How does a nanobody grip a surface that is greasy in one place and charged in the next? That is the problem posed by this site on a Fur family transcriptional regulator from Deinococcus, shown here perhaps as a single domain. Proteins of this family are typically metal-responsive regulators of bacterial genes. On the target, Ala19, Val20, Leu36 and Ala37 offer a nonpolar patch, while Asp22, Glu23 and Asp98 bring negative charge, and Arg16 and Arg75 positive charge. Pro25 and Pro127 add firm nonpolar surfaces in the loops. A binder has to bury grease against grease without stranding a charge.

All the structures and all the verdicts on binding below come from a structure prediction model; no assay has tested any of them. Residues are numbered sequentially along each chain, not by an antibody scheme.

The target chain: MLRKTILHRRSLPRDRIIAVLDEAPGPLKADEVWALASVHRPGLGIATVYRVLKQLMADEQVRAVTLSTGTQYERCPAGGHPHDHPHFLCRQCHVAYDLPSVLFEPQSLAVPFQIDAYELTLHGLCPQCLSTPPRINI

The starting nanobody, which is the first template: QVQLQESGGGLVQPGGSLRLSCIASGRTDSIRTMGWFRQVPGKERTFVSGIGWFSGYTYYVNSVKGRFTISRDRAKNTVYLQMNSLKPEDTAVYYCAAAERGLYFAYWGQGTQVTVSS

Backbone model:
Amino acid sequence: MLRKTILHRRSLPRDRIIAVLDEAPGPLKADEVWALASVHRPGLGIATVYRVLKQLMADEQVRAVTLSTGTQYERCPAGGHPHDHPHFLCRQCHVAYDLPSVLFEPQSLAVPFQIDAYELTLHGLCPQCLSTPPRINI
Amino acid sequence: QVQLQESGGGLVQPGGSLRLSCIASGRTDSIRTMGWFRQVPGKERTFVSGIGWFSGYTYYVNSVKGRFTISRDRAKNTVYLQMNSLKPEDTAVYYCAAAERGLYFAYWGQGTQVTVSS
Repeated sequence: MLRKTILHRRSLPRDRIIAVLDEAPGPLKADEVWALASVHRPGLGIATVYRVLKQLMADEQVRAVTLSTGTQYERCPAGGHPHDHPHFLCRQCHVAYDLPSVLFEPQSLAVPFQIDAYELTLHGLCPQCLSTPPRINI
Repeated sequence: QVQLQESGGGLVQPGGSLRLSCIASGRTDSIRTMGWFRQVPGKERTFVSGIGWFSGYTYYVNSVKGRFTISRDRAKNTVYLQMNSLKPEDTAVYYCAAAERGLYFAYWGQGTQVTVSS
């Protein structure tokens, strides 16, 4: 309730950017953050978006993710410990999606490894593009 | 910790309209996205439409674009699905869903039956 009240009385760029990132299906490029955060807020500049994103990253509320389409931004998970989660890139609309974390079981390795991180990106068609009737081509 | 209650399902002729409602209760301040899924018996539950709770940005599968409209009333903690130009293939149990982040839907309603039949 308190956060709703703050957003209704005034929409700070920081609060709008957080809401946009929380509601997105996956990480967003800075221009996508800017476009979504600018709804009903004329005059929000892209430079402000970059500055706020930099501040949010310093505060560990946002992280940058490198995907084949470039740097994208997402909210950090609750609890403060990043579990890398897979991303899905749609080849048609180019939207990035978060997928559920996949637990890697070290017991499946014959020898012990200390695994500090992993990255997994899947490619294909997203649910929106998959359910689009294909245009009847020639 | 979030409870969802659907209403508005029923029997309708092809070409007709229905409006589904879903009221959220409990810890609603954690909700970031709400949406609708549907399930035909014997098949997996599939995404239909979603809406960002604060931004109002909408998501649709293409099979319903132009026919279905999702909306929300934040003061009433309610999400709506206006379904127009209904087809027999829209027959399903419709579930309301809520997410605390993105499209990770963790809270579900009991479902409401929609039947499109002559």

What happens when Arg101, in the CDR3 loop, becomes tyrosine, R101Y? The mutant underperforms the template in silico, so arginine stays. In the template, the Arg101 side chain forms a salt bridge with the target's Asp98 and hydrogen-bonds to the backbone of the target's Arg75. The model doesn't place the tyrosine mutant with confidence, so its new contacts can't be read. A likely reason for the drop is that tyrosine has no positive charge to offer Asp98.

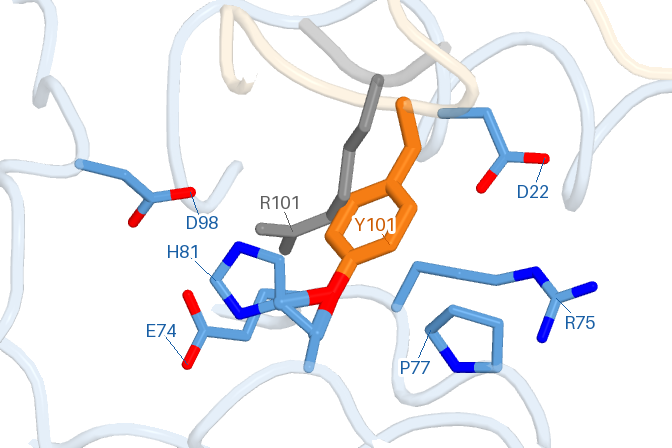
Close-up of R101Y, with the old side chain in gray, the new one in orange and target residues including Asp22, Arg75 and Asp98 in blue. Dashes in these pictures mark polar contacts in a single prediction; the text goes by what most predictions agree on, which may be fewer bonds.

Can Trp53, in CDR2, give way to leucine, W53L? Yes, by the model: the mutant ranks higher and becomes the new template. The one listed contact at this position, a hydrogen bond from the binder's own backbone to the target's Glu23, is the same before and after. The changes lie elsewhere, as the whole pose shifts. The binder's Phe54 now packs against Val20 and gains a backbone hydrogen bond to His40, while Tyr59 loses its hydrogen bond to the backbone of Glu23. Perhaps the smaller leucine lets the loop settle differently, but the contacts don't settle the matter.

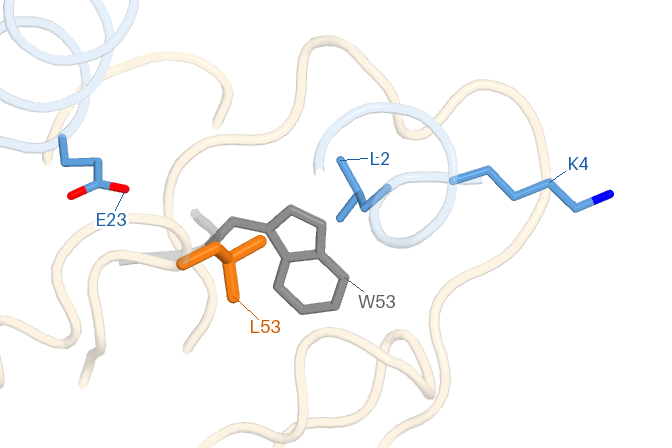
Close-up of W53L, with the target's Leu2, Lys4 and Glu23.

With Leu53 in place, what do two mutations at once do, S55G in CDR2 and Y104W in CDR3? Predicted affinity falls sharply, and the template stays as it is. In that template, Ser55 hydrogen-bonds to the target's Glu23 through both its backbone and its side chain, and it packs on Leu36. Tyr104 packs on Asp98 and hydrogen-bonds to that residue's backbone. The double mutant has no reliably placed pose. Glycine has no side chain to bond with Glu23, which may contribute, but the two mutations arrive together and neither can be blamed alone.

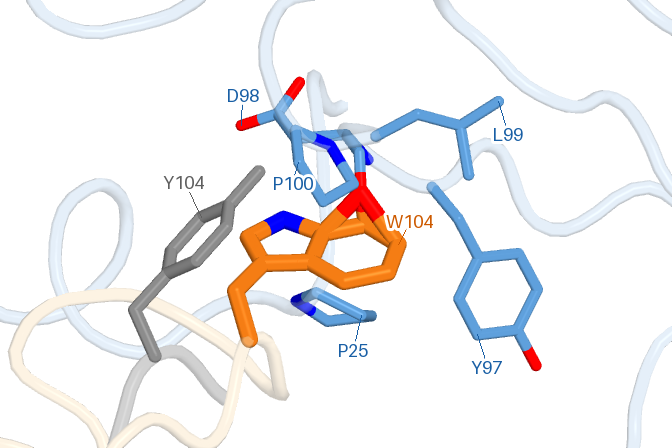
Close-up of Y104W, with the target's Pro25, Tyr97, Asp98, Leu99 and Pro100.

What if Tyr59, in CDR2, becomes isoleucine, Y59I? The predicted effect is positive, and the mutation joins W53L in the template. Tyr59 packs only on the target's Gln128; Ile59 packs on both Gln128 and Pro25. Nearby, the binder's Asn62 gains a backbone-to-backbone hydrogen bond with Pro127, and Arg101 regains its bond to the backbone of Arg75, while Tyr104 gives up its bond to the backbone of Asp98. A compact, nonpolar side chain probably suits the surface of Pro25.

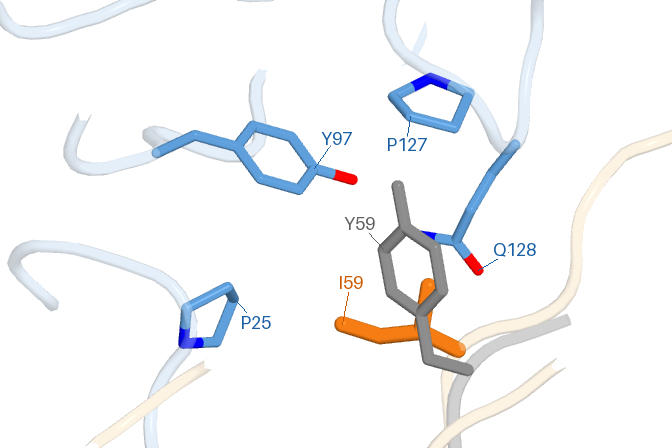
Close-up of Y59I, with the target's Pro25, Tyr97, Pro127 and Gln128.

How does the template respond when Thr33, in CDR1, is changed to aspartate, T33D? It becomes far less likely to bind, by the model, and threonine is kept. Thr33 makes only a marginal contact with the target's Glu23, and the mutant's own pose is too uncertain to show what replaces it. The loss is much larger than so slight a contact would suggest. A plausible reading is that a full charge is poorly accommodated where a small, neutral side chain sits.

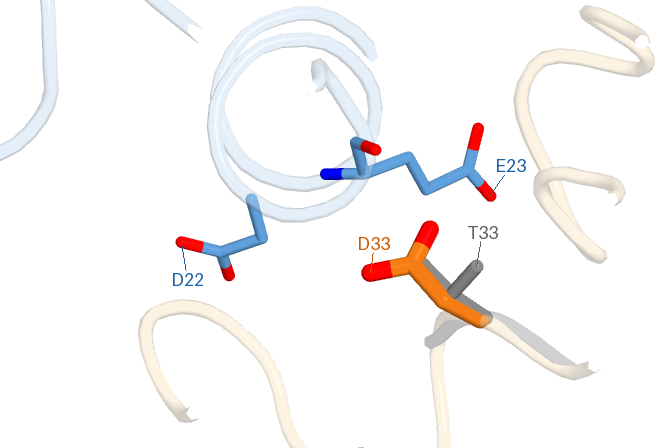
Close-up of T33D, laid onto the earlier design's pose, with the target's Asp22 and Glu23.

Does Phe54, at the tip of the CDR2 contacts, need its ring, or will leucine do, F54L? The leucine mutant ranks lower, and the template keeps phenylalanine. Phe54 packs on the target's Arg16, Ala19 and Val20, and its backbone hydrogen-bonds to Glu23. Leu54 keeps the backbone bond but loses all three packing contacts. Leucine is nonpolar too, so the shortfall is probably one of size: it seems too small to cover this patch.

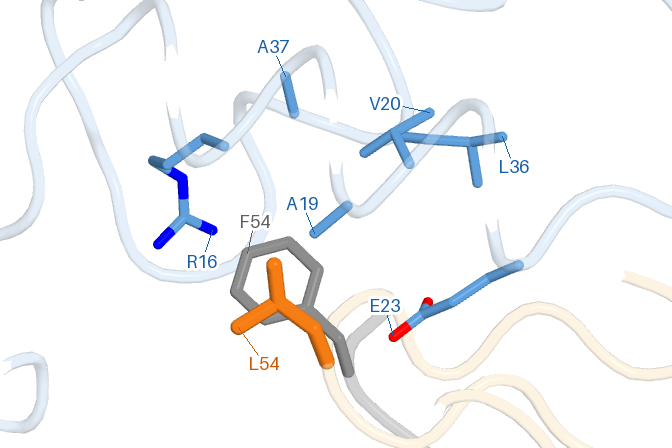
Close-up of F54L, with the target's Arg16, Ala19, Val20, Glu23, Leu36 and Ala37.

What does a side chain bring to Gly102, in CDR3, if it is histidine, G102H? The mutant underperforms in silico, and glycine remains. Yet on paper it gains contacts. Gly102 has just a backbone-to-backbone hydrogen bond with the target's Asp22. His102 keeps that bond, adds side-chain hydrogen bonds to Asp98 and to the backbone of Ala24, and packs on Pro25, Gly26 and Asp98. The contact list therefore doesn't explain the result; one possibility is that fitting a bulky side chain here costs more than its new contacts repay.

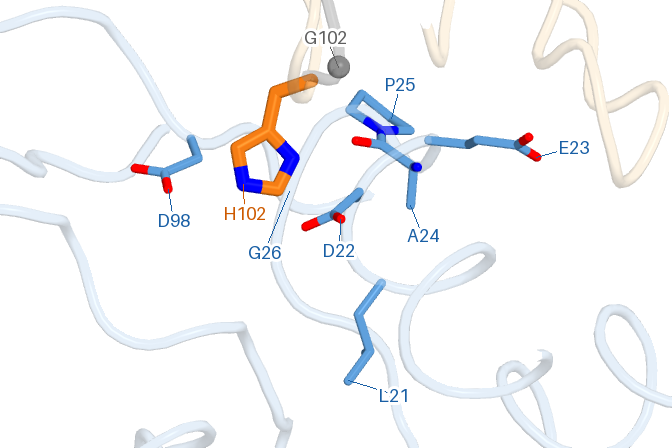
Close-up of G102H, with target residues including Asp22, Ala24, Pro25, Gly26 and Asp98.

Now that position 59 holds isoleucine, can it carry an acid instead, I59D? Predicted affinity drops a long way, and Ile59 stays in the template. Ile59 packs on the target's Pro25 and Gln128, whereas the aspartate mutant yields no dependable pose to compare. Aspartate is charged and prefers water, so it probably can't replace a greasy contact with Pro25.

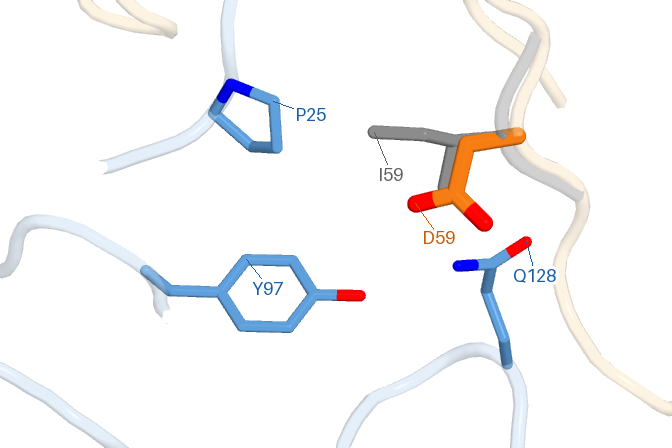
Close-up of I59D, laid onto the earlier design's pose, with the target's Pro25, Tyr97 and Gln128.

What about the gentlest of additions, a serine at Gly52 in CDR2, G52S? By the model, this mutant is much less likely to bind, and the template keeps its glycine. Gly52 has only a glancing contact with the target's Glu23, and the mutant's pose can't be trusted enough to show a replacement. The contacts don't account for so large a fall. It may be that the loop needs glycine's lack of a side chain at this point.

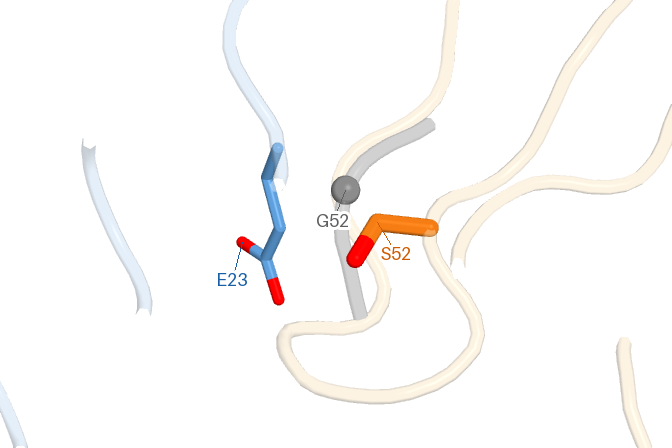
Close-up of G52S, with the target's Glu23.

How does Leu103, in CDR3, fare as aspartate, L103D? It ranks far below the template, which goes on with leucine. Leu103 packs on the target's Pro25 and Tyr97, a largely nonpolar setting. With aspartate there, the model finds no pose it is sure of. The likeliest reason is that a charged side chain gives up the nonpolar packing that leucine provides.

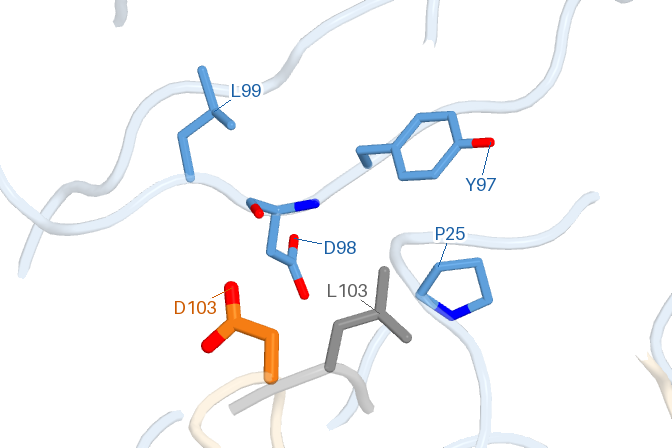
Close-up of L103D, laid onto the earlier design's pose, with the target's Pro25, Tyr97, Asp98 and Leu99.

Would an aromatic ring at Gly102 do any differently from histidine, as G102Y? The predicted effect is strongly negative, and Gly102 is retained. The template's backbone-to-backbone hydrogen bond with the target's Asp22 can't be traced in this mutant, because its pose is uncertain. Tyrosine is larger still than histidine, so both results fit the idea that this spot has little room for a side chain.

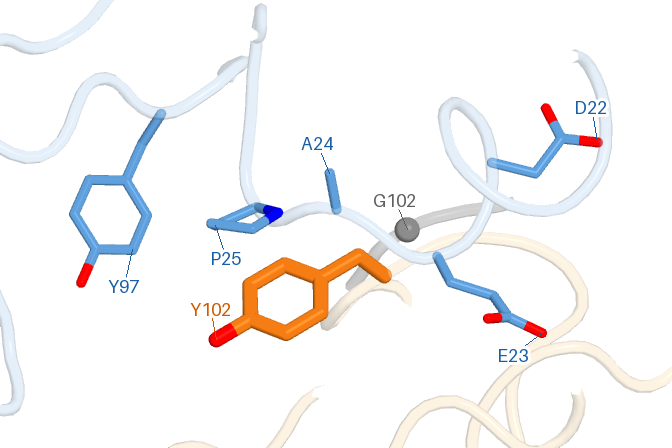
Close-up of G102Y, with the target's Asp22, Glu23, Ala24, Pro25 and Tyr97.

Can histidine stand in for Tyr57, in CDR2, as Y57H? Not fully, in the model's view: the mutant ranks lower, and tyrosine stays. Tyr57 packs on the target's Pro25 and Leu36. His57 holds on to Leu36 but loses Pro25, and the neighbouring Ser55 no longer packs on Leu36 either. Histidine's smaller, more polar ring probably covers less of this nonpolar surface.

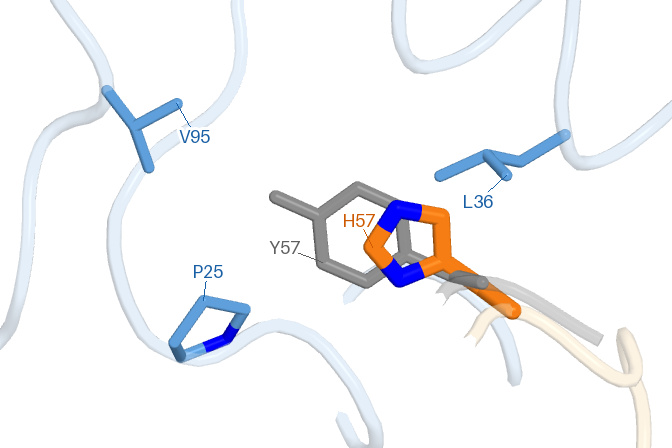
Close-up of Y57H, with the target's Pro25, Leu36 and Val95.

And if the side chain at position 57 is removed altogether, Y57G? The mutant underperforms by a wide margin in silico, so the template still carries Tyr57. The contacts with the target's Pro25 and Leu36 vanish, and Gly57 makes no lasting contact of its own. Glycine has nothing with which to cover those residues, which probably explains the loss.

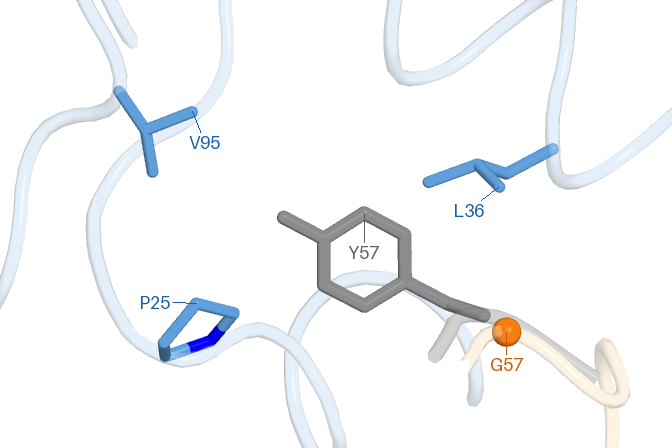
Close-up of Y57G, with the target's Pro25, Leu36 and Val95.

What do two aromatic mutations do together, F54W in CDR2 and L103Y in CDR3? The pair outperforms the template in silico, and both enter it, alongside W53L and Y59I. Trp54 keeps Phe54's packing on the target's Arg16, Ala19 and Val20, extends it to Ala37 and His40, and adds a backbone hydrogen bond to His40 beside the one to Glu23. Tyr103 keeps Pro25 but loses Tyr97. There is a price at Arg101, which loses its bond to the backbone of the target's Arg75 and now sits near that like charge. The wider reach of tryptophan is a plausible source of the gain, but no mutant separates the two changes.

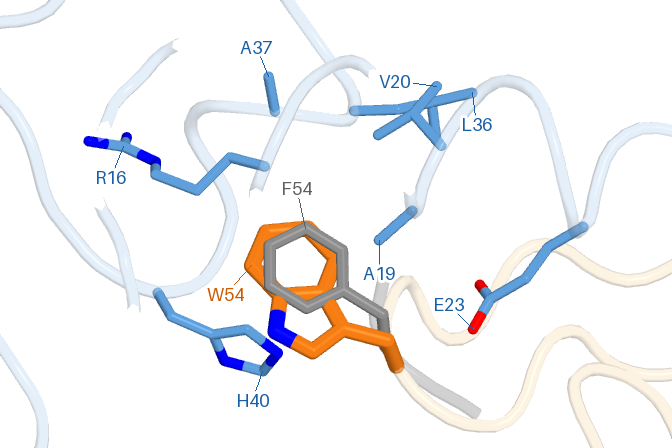
Close-up of F54W, with target residues including Arg16, Ala19, Val20, Ala37 and His40.

If aspartate at position 33 would sit near an acid, does the opposite charge do better, T33R? Predicted affinity falls heavily again, and Thr33 is kept. Thr33 packs on the target's Glu23, and arginine could in principle pair with that acid, yet the model settles on no firm pose. Since both charges fare badly here, simple repulsion from Glu23 isn't enough to explain the pattern; a small, neutral side chain seems to matter more.

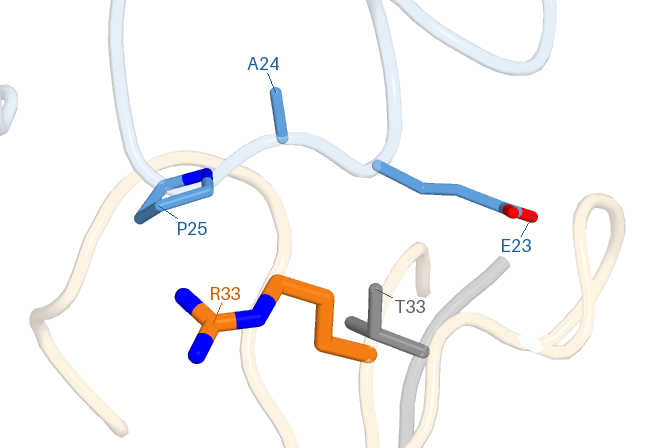
Close-up of T33R, with the target's Glu23, Ala24 and Pro25.

Is Arg32, in CDR1, replaceable by the other long, positively charged residue, R32K? The model can hardly tell the two apart, and the template keeps arginine. Arg32 packs on the target's Asp22 and forms a salt bridge with it; Lys32 keeps the packing but not the listed salt bridge. Elsewhere, the binder's Asn62 gains a hydrogen bond to Thr132 and loses its packing on Leu130. Keeping a positive charge near Asp22 may be enough to hold the prediction level.

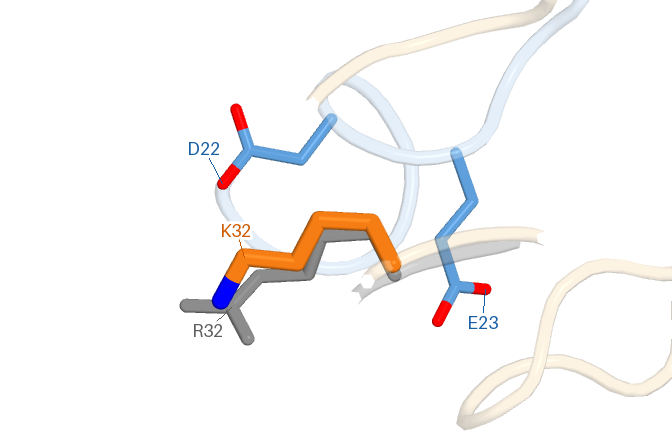
Close-up of R32K, with the target's Asp22 and Glu23.

What becomes of Tyr104, in CDR3, when it is changed to glutamate, Y104E? The mutant ranks about level with the template, which is left unchanged. Tyr104 packs on the target's Asp98, while Glu104 makes no steady contact. The binder's Val61 also loses its packing on Pro127, and Arg32 comes near the like charge of the target's Arg10. That so little changes in the ranking suggests the tyrosine contributes little in this pose.

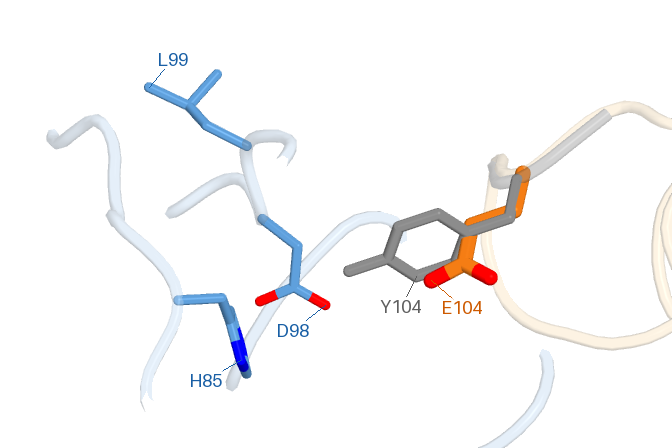
Close-up of Y104E, with the target's His85, Asp98 and Leu99.

Which design, then, ends up on top? It is the template carrying W53L, Y59I, F54W and L103Y, and it ranks far higher than the starting nanobody, though the model is only moderately confident in its interface.

The final design: QVQLQESGGGLVQPGGSLRLSCIASGRTDSIRTMGWFRQVPGKERTFVSGIGLWSGYTIYVNSVKGRFTISRDRAKNTVYLQMNSLKPEDTAVYYCAAAERGYYFAYWGQGTQVTVSS

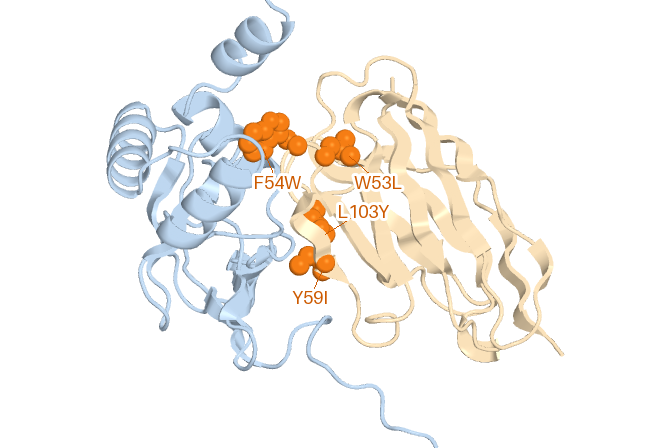
The whole final complex, with the target in pale blue, the binder in pale orange and the side chains that differ from the start as orange spheres.

What does this target want from a binder? The predictions favor a CDR2 loop that covers the nonpolar patch. Position 54 favors a large aromatic: leucine ranks below phenylalanine, and tryptophan looks better still, though it was tested only together with L103Y. Position 57 favors tyrosine over histidine, and glycine is much worse. At 59, isoleucine beats tyrosine, and aspartate is strongly disfavored. Leucine is preferred to tryptophan at 53, for reasons the contacts leave open.

Around that core, the predictions favor positive charge facing the target's acids. Arginine at 101 outranks tyrosine, and at 32 arginine and lysine are nearly equal. Position 103 accepts leucine, or tyrosine when paired with Trp54, but not aspartate. Glycine is favored at 52 and 102, and a small, neutral threonine at 33. Position 104 tolerates glutamate, while the case of tryptophan there, like that of glycine at 55, stays open because the two were tried only together. Above all, the predictions advise against charges at 33, 59 and 103, and against added side chains at 52 and 102, even when they seem to offer new contacts.